The binder covered a largely helical surface of the target, a DUF2511 domain-containing protein, along with neighbouring strands and loops. Exposed acidic side chains lay beside hydrophobic ones across this patch. All structures and outcomes here were computed, so they are plausible forecasts that no experiment has checked.

Target sequence: MKRKLFLALLLTISFGASSAEKTQDLDGAKFGKDWPLTFEKAKISCVNRAYAFVYDIKTDDRYPLNGMARDAVKSGKMEGSNLDDVWKDNPDYEGVKISISPLIDAATELCN

Starting nanobody (VHH): QVQLQESGGGLVQAGGSLRLSCTYSGQTSRIYKLGWFRQAPGKERETVATINLVIDSTQYADAVKGRFTISRDNAKDTVYLEMNSLKPEDTAVYYCASALFGGPSGGPYNWGQGTQVTVSS

Folding the sequences together gives this model.
């Protein structure tokens, strides 16, 4: 009689411990001309209680918002695209961008 | 471009309660955050409680958690601070504040005139 070999399939279950990211969807249309980004359907994010990002929901591209996230992307430590490519000019003041402080505040509050 | 007016301050004994009110007017559709701050004599102004309207979230200073409640009645353009179990260290001038879209990065709060709260032991 031949012995049956049972192959044990080792399933690795990824628990939420790898997800140190808190997110919330925003609709830029709600904010009218005060919306600072070229895309309106966005998802704000707080990563590792320190890094604020925003995603374009359509493309899943990620842009750094706060100084820590911008520095981490610039140094190659974290994935992200250049915020300046999607950051609108302020129509009222030449050479000034529309404030992203509301998005930074909201994203960092996700980690509180 | 937003005007804020506080009311409801006064003298109260320790353990007592007060409700502060702040009416806001002007370009109120541009408000993204509302809050209460306080300043005791010889101290810097500190955050007491905030409502972030972008994410519908409230935040409280550790010293007031469980005792104070911030709320808003949007129909009346009014934000409240319900203060319970008051302590002498809560004695301060309380300020209503608003943050608006469209300001410079890190844009400043627009402040009310303040209302005195005095808690006697």
């Amino acid at each position: 009689m031949k012995r049956k070999l049972f192959l044990a399939l080792l399933l690795t279950i990824s628990f939420g411990a790898s997800s140190a990211e808190k997110t919330q969807d925003l609709d830029g249309a709600k904010f009218g001309k005060d919306w600072p980004l070229t895309f309106e359907k966005a998802k704000i994010s707080c990563v590792n209680r320190a890094y604020a990002f925003v995603y374009d929901i359509k493309t899943d591209d990620r842009y750094p918002l706060n100084g820590m996230a911008r520095d981490a992307v610039k140094s190659g430590k974290m994935e992200g695209s250049n915020l300046d490519d999607v950051w609108k000019d302020n129509p009222d003041y030449e050479g000034v961008k529309i404030s992203i402080s509301p998005l930074i505040d909201a994203a960092t509050e996700l980690c509180n | 471009q937003v005007q804020l007016q506080e009311s409801g301050g006064g003298l109260v004994q320790a353990g007592g309660s007060l409700r502060l009110s702040c009416t806001y007017s002007g370009q109120t559709s541009r408000i993204y955050k509302l809050g209460w701050f306080r300043q005791a004599p010889g101290k810097e102004r500190e955050t007491v409680a905030t409502i972030n309207l972008v994410i519908d979230s409230t935040q409280y200073a550790d010293a007031v958690k469980g005792r104070f409640t911030i709320s808003r009645d949007n129909a009346k353009d009014t934000v409240y601070l319900e203060m319970n179990s008051l302590k002498p260290e809560d004695t301060a001038v309380y300020y209503c504040a608003s943050a608006l879209f469209g300001g410079p990065s890190g844009g400043p709060y627009n402040w009310g005139q303040g209302t005195q709260v005095t808690v006697s032991s």

Numbering is sequential along each chain, with no antibody scheme. Mutations are always in the binder. Each mutant was built on and compared with the reference, the best design so far.

## Mutant 1: G103S

G103, in CDR3, only grazed target S99. With serine there, predicted affinity was essentially unchanged. The contact stayed marginal, suggesting that the hydroxyl found no partner, and binder Y32 lost its hydrogen bond to target D105. The starting design remained the reference.

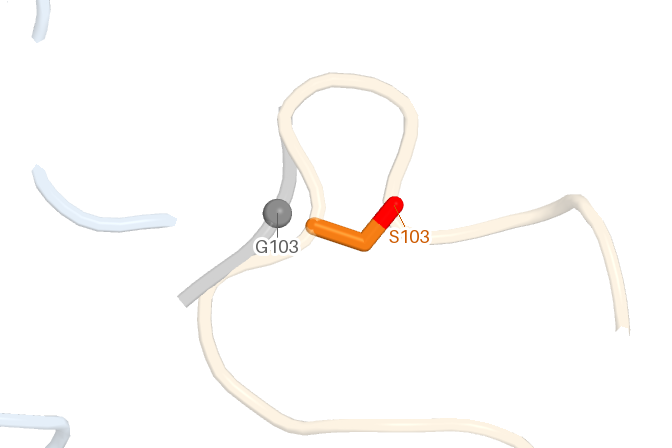
G103S, with no target residue near enough to draw; close-ups show old side chains in gray, new ones in orange and target residues in blue. Each close-up shows one of several predicted models, with close polar atoms joined by dashes; a bond that most other predictions lack is treated as absent in the text.

## Mutant 2: Y32F/S57T/F101H

Y32 (CDR1) rested against target P102 and hydrogen-bonded to D105, S57 (CDR2) brushed target E109, and F101 (CDR3) met target F31, D34 and P102. The mutant ranked lower. T57 gained a hydrogen bond to E109, but F32 could not form one to D105, H101 lost target F31, and binder R30 lost its salt bridge to D34. These losses may have outweighed the gains.

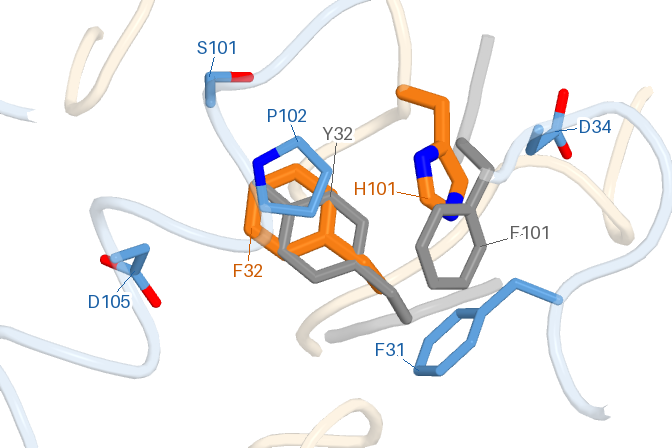
F101H and Y32F near target F31, D34, P102 and D105.

## Mutant 3: V54Q/F101L/S105A

V54 (CDR2) sat among target L26, F31 and A106, F101 touched target F31, D34 and P102, and S105 (CDR3) hydrogen-bonded to target S101. Predicted affinity fell sharply, and the binder could not be placed reliably. A polar amide in hydrophobic surroundings was one possible cause among the three mutations.

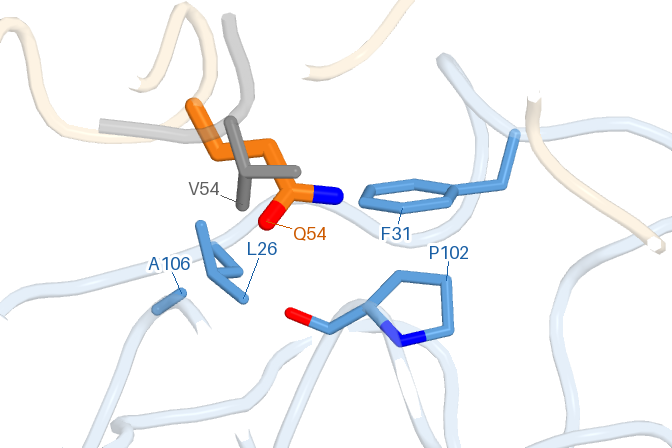
V54Q with target L26, F31, P102 and A106.

## Mutant 4: R30S/Y32K

In CDR1, R30 formed a salt bridge with target D34, while Y32 engaged target P102 and D105. This mutant was predicted to bind far worse, with an uncertain pose. Serine cannot form the salt bridge and lysine offers proline no ring to rest against, so either could have contributed.

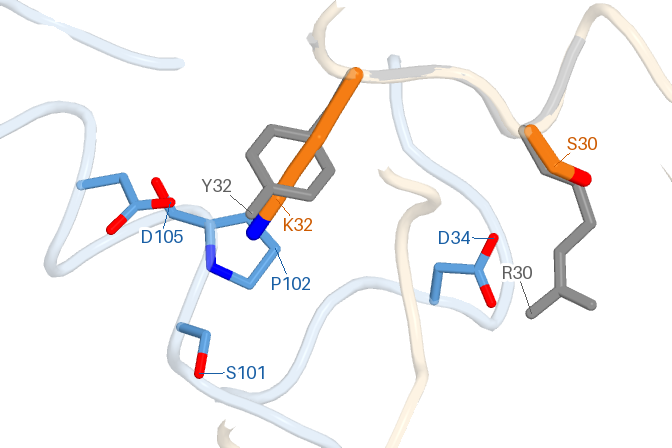
Y32K and R30S beside target D34, P102 and D105.

## Mutant 5: K33E/G103S/S105A

K33 (CDR1) paired with target E109, G103 skimmed target S99, and S105 hydrogen-bonded to target S101. The combination underperformed badly in silico and gave no dependable complex. Because G103S alone had been neutral, suspicion fell on the lost serine hydroxyl and especially on E33, an acid facing an acid.

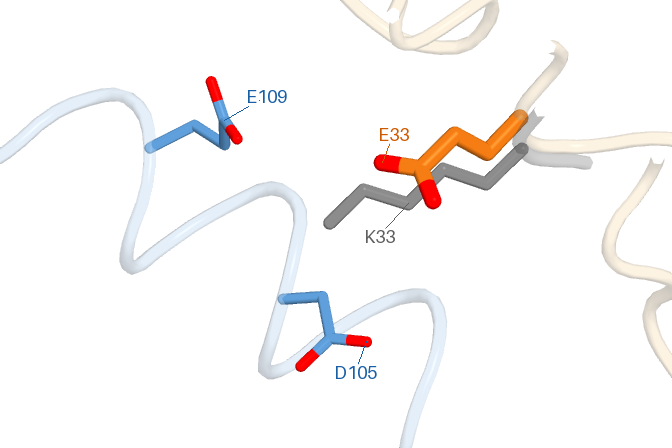
K33E opposite target D105 and E109.

## Mutant 6: Y32V/S57G

Y32 contacted target P102 and D105, whereas S57 hardly reached target E109. The pair ranked far lower, leaving the binding mode unresolved. Valine probably could not replace tyrosine's ring and hydroxyl, although glycine may also have loosened CDR2.

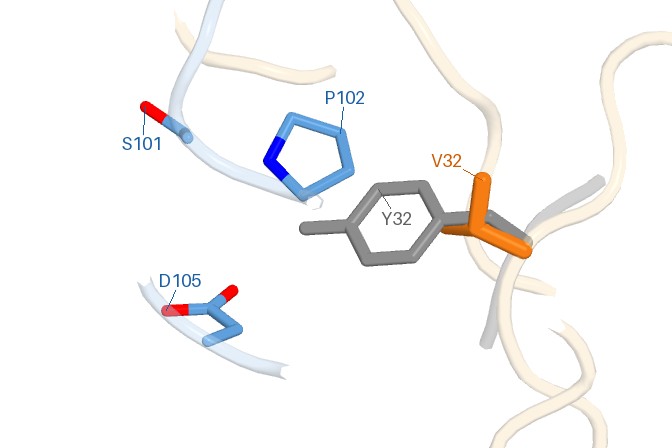
Y32V near target S101, P102 and D105.

## Mutant 7: R30Q/L53M/G106N

R30 paired with target D34. L53 (CDR2) lay at the fringe of target K30, and G106 (CDR3) at that of target S99 and S101. Predicted affinity decreased. Q30 only grazed D34, M53 had no consistent partner, and N106 just reached S101. Binder S57 gained a hydrogen bond to target E109, but the missing salt bridge plausibly mattered more.

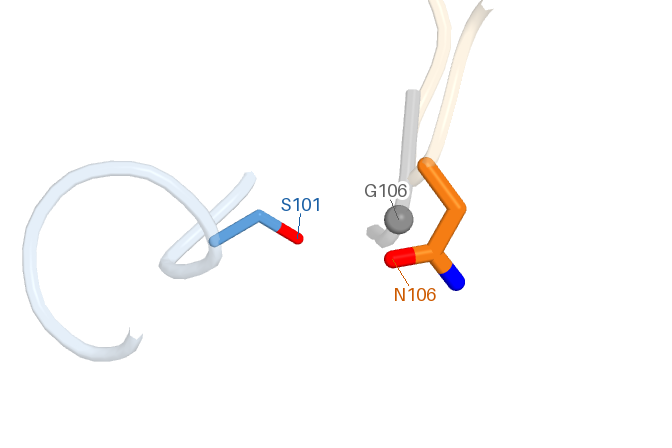
G106N beside target S101.

## Mutant 8: I55D

I55, in CDR2, nestled against target Q24, A106, E109 and L110. Aspartate was predicted to bind much worse, and no reliable pose emerged. It likely removed hydrophobic contact while bringing a negative charge close to E109.

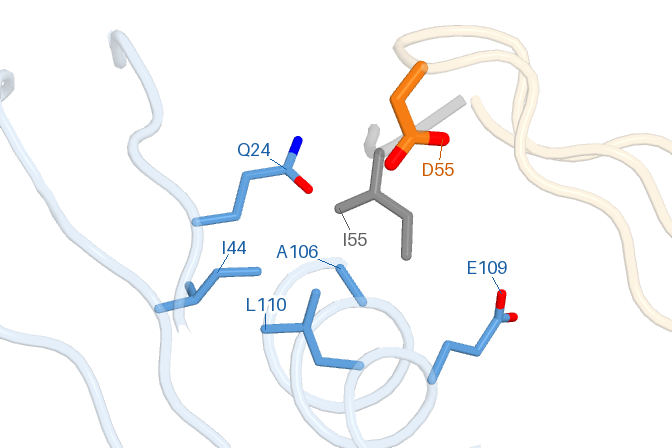
I55D among target Q24, I44, A106, E109 and L110.

## Mutant 9: K33R

K33 formed a salt bridge with target E109. The arginine mutant ranked lower, even though R33 bridged to both E109 and target D105. The contacts did not explain this result.

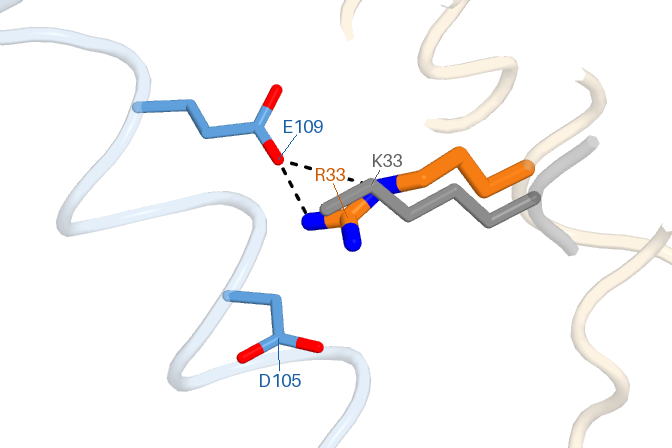
K33R with target D105 and E109.

## Mutant 10: Y32E/F101W

Both Y32 and F101 leaned on target P102, with Y32 also reaching target D105 and F101 reaching target F31 and D34. Predicted affinity dropped steeply, and the binder's placement was doubtful. Repulsion between E32 and D105 was a likely cause, though the bulkier W101 may also have fitted poorly.

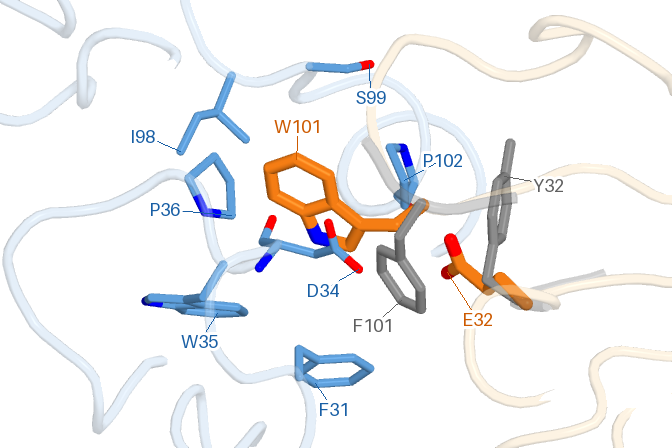
F101W and Y32E with target F31, D34, W35 and P102.

## Mutant 11: I55T/P104G

I55 lay against target Q24, A106, E109 and L110, while P104 (CDR3) lightly touched target S99 and S101. The mutant ranked far below the reference, without a trustworthy pose. Threonine keeps isoleucine's branching but is smaller and more polar, and glycine makes loops more flexible. Either change could have been costly.

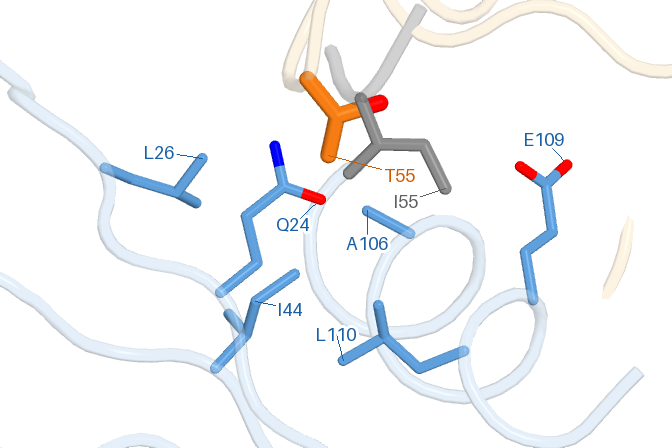
I55T among target Q24, L26, A106, E109 and L110.

## Mutant 12: Y32W/F101Y

Y32 touched target P102 and D105, and F101 touched target F31, D34 and P102. This pair performed about as well as the reference in silico. Both new rings kept those neighbours, which may explain the tolerance. W32 made no hydrogen bond to D105, but binder N52 gained one. The reference stayed unchanged.

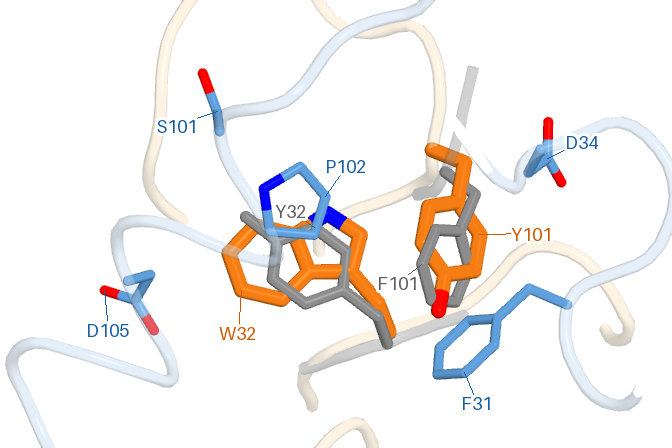
F101Y and Y32W against target F31, D34, P102 and D105.

## Mutant 13: Y32H/K33R/S105R

Y32 hydrogen-bonded to target D105, K33 paired with target E109, and S105 hydrogen-bonded to target S101. Predicted affinity decreased greatly, and the complex was poorly defined. K33R alone had cost less, so the smaller ring at 32 or the long charged chain at 105 probably added to the loss.

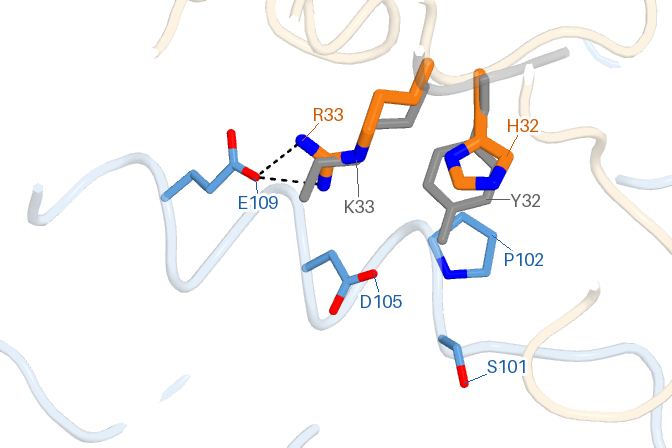
Y32H and K33R near target P102, D105 and E109.

## Mutant 14: K33T

K33 supplied the positive charge opposite target E109. With threonine, the design underperformed by a wide margin in silico and had no credible pose. A short, neutral side chain cannot make the salt bridge, which suggested that this charge helped anchor the binder.

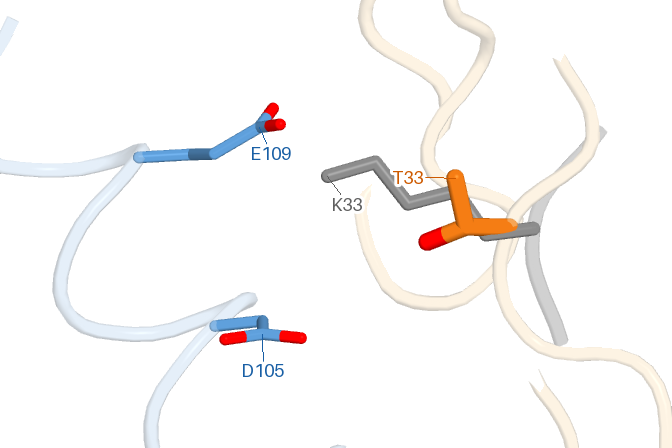
K33T facing target D105 and E109.

## Mutant 15: Y32W/V54M/S57R

Y32 engaged target P102 and D105, V54 met target L26, F31 and A106, and S57 brushed target E109. Predicted affinity rose, and this mutant became the reference. W32 kept its neighbours without the hydrogen bond, and M54 contacted target L26, P102 and A106. R57 lay along target L110 and hydrogen-bonded to the backbone of E109 and L110. The longer CDR2 side chains may have reached more surface, but neither was tested alone.

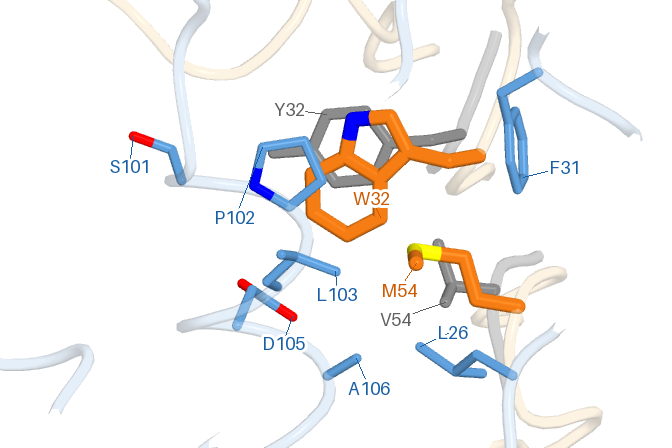
V54M and Y32W with target L26, F31, P102, D105 and A106.

## Mutant 16: W32Y

W32 rested on target P102 and D105. The return to tyrosine outperformed the reference in silico and replaced it. Y32 kept those contacts and restored the hydrogen bond to D105, a likely source of the gain. The previous improvement could therefore be traced to V54M, S57R or both, and both were carried forward.

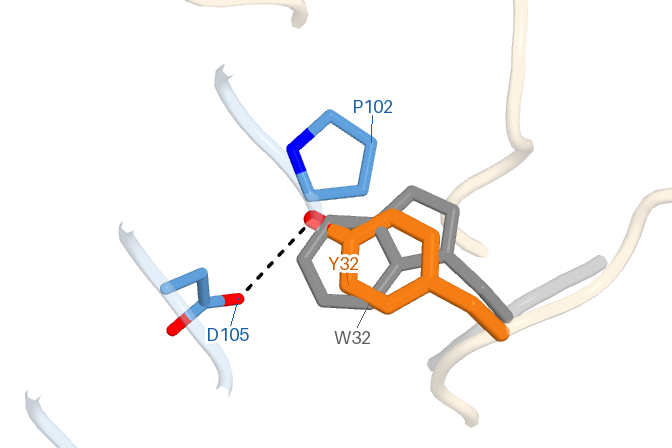
W32Y against target P102 and D105.

## Mutant 17: Y32F/M54V/I55F

Y32 hydrogen-bonded to target D105, M54 touched target L26, P102 and A106, and I55 touched target Q24, A106, E109 and L110. The mutant was predicted to bind far worse, its pose uncertain. Neither F32 nor V54 had prevented a defined complex earlier, hinting that the rigid F55 ring fitted badly, although it was not isolated.

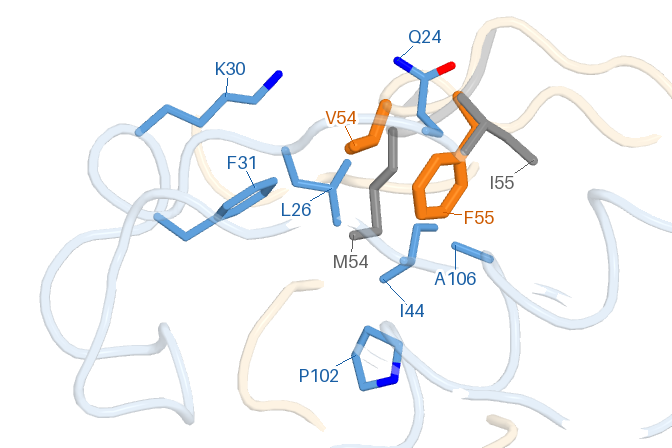
I55F and M54V among target Q24, L26, F31, I44 and A106.

## Mutant 18: F101P/S105V

In the reference, F101 contacted target F31, D34, W35, P36, P102 and L103, while S105 only skimmed target S99 and S101. Predicted affinity increased, making this the reference.

The pose shifted. P101 touched just target D34 and P102, while V105 settled against target S101, I104 and D105. The backbones of binder I55, G102 and G103 gained hydrogen bonds to target Q24, S99 and S101, respectively, and binder M54 left target L26. Proline may have shaped CDR3 for this fit while valine added nonpolar contact.

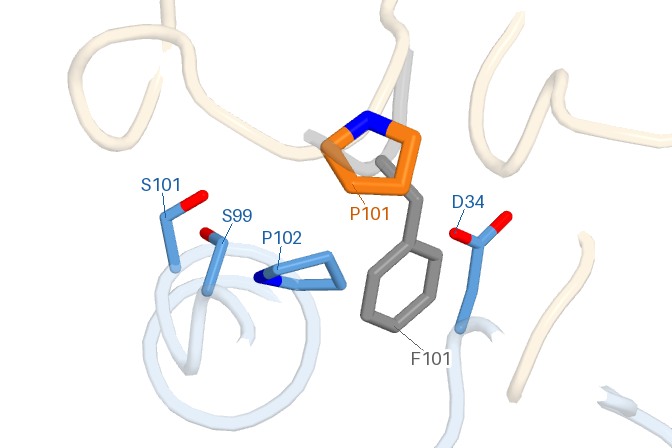
F101P near target D34, S99, S101 and P102.

## Mutant 19: P101H

P101 sat against target D34 and P102. Histidine ranked far lower. It added contact with target F31, but binder G102 lost its backbone hydrogen bond to target S99, and binder V105 lost target D105. In this pose, the loop's shape apparently mattered more than side-chain reach.

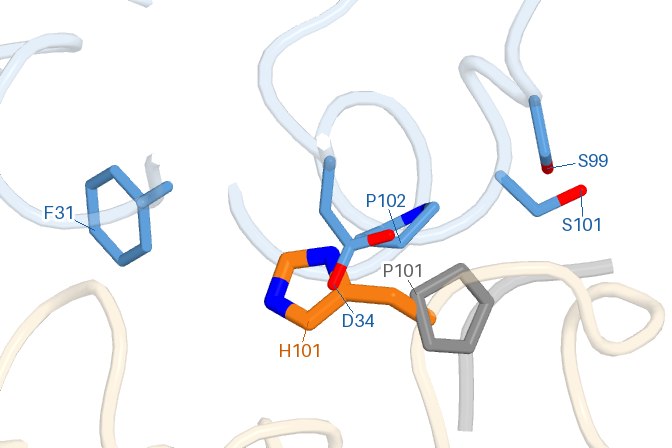
P101H with target F31, D34, S99, S101 and P102.

## The resulting design

Mutant 18 was the best overall. It carried V54M/S57R/F101P/S105V, had a confidently modelled interface, and was predicted to bind far better than the starting design.

Final sequence: QVQLQESGGGLVQAGGSLRLSCTYSGQTSRIYKLGWFRQAPGKERETVATINLMIDRTQYADAVKGRFTISRDNAKDTVYLEMNSLKPEDTAVYYCASALPGGPVGGPYNWGQGTQVTVSS

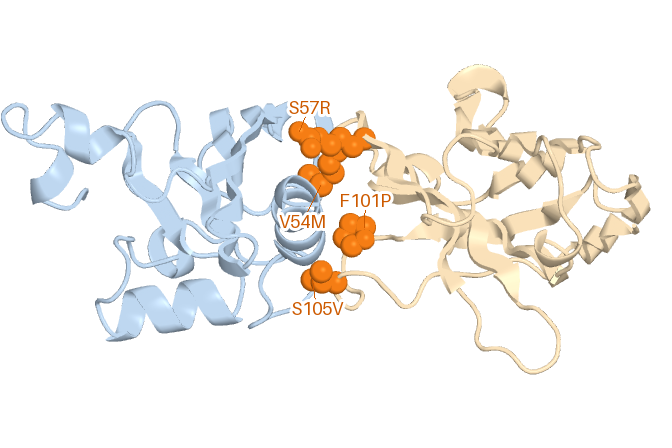
The whole final complex, with the target in pale blue, the binder in pale orange and side chains that differ from the start as orange spheres.

The predictions favored a binder that met the target's acids with positive charges and hydrogen bonds. Lysine at 33, paired with target D105 and E109 in the final model, did better than arginine or threonine. Tyrosine at 32 beat tryptophan, covering target P102 while bonding to D105. Binder R30 paired with target D34, and binder N52 hydrogen-bonded to target E109.

Around target F31, A106 and L110, the models favored aliphatic residues at binder 54 and 55, methionine and isoleucine, together with a long arginine at 57. In CDR3, they favored proline at 101 combined with valine at 105, with the backbones of G102 and G103 bonding to target S99 and S101.

The predictions argued against acids at binder 32, 33 or 55, loss of the charge at 30 or 33, polar residues at 54 or 55, non-aromatic residues at 32, and histidine at 101. Of these, only K33T, I55D and P101H were tested singly, so the other warnings were more tentative.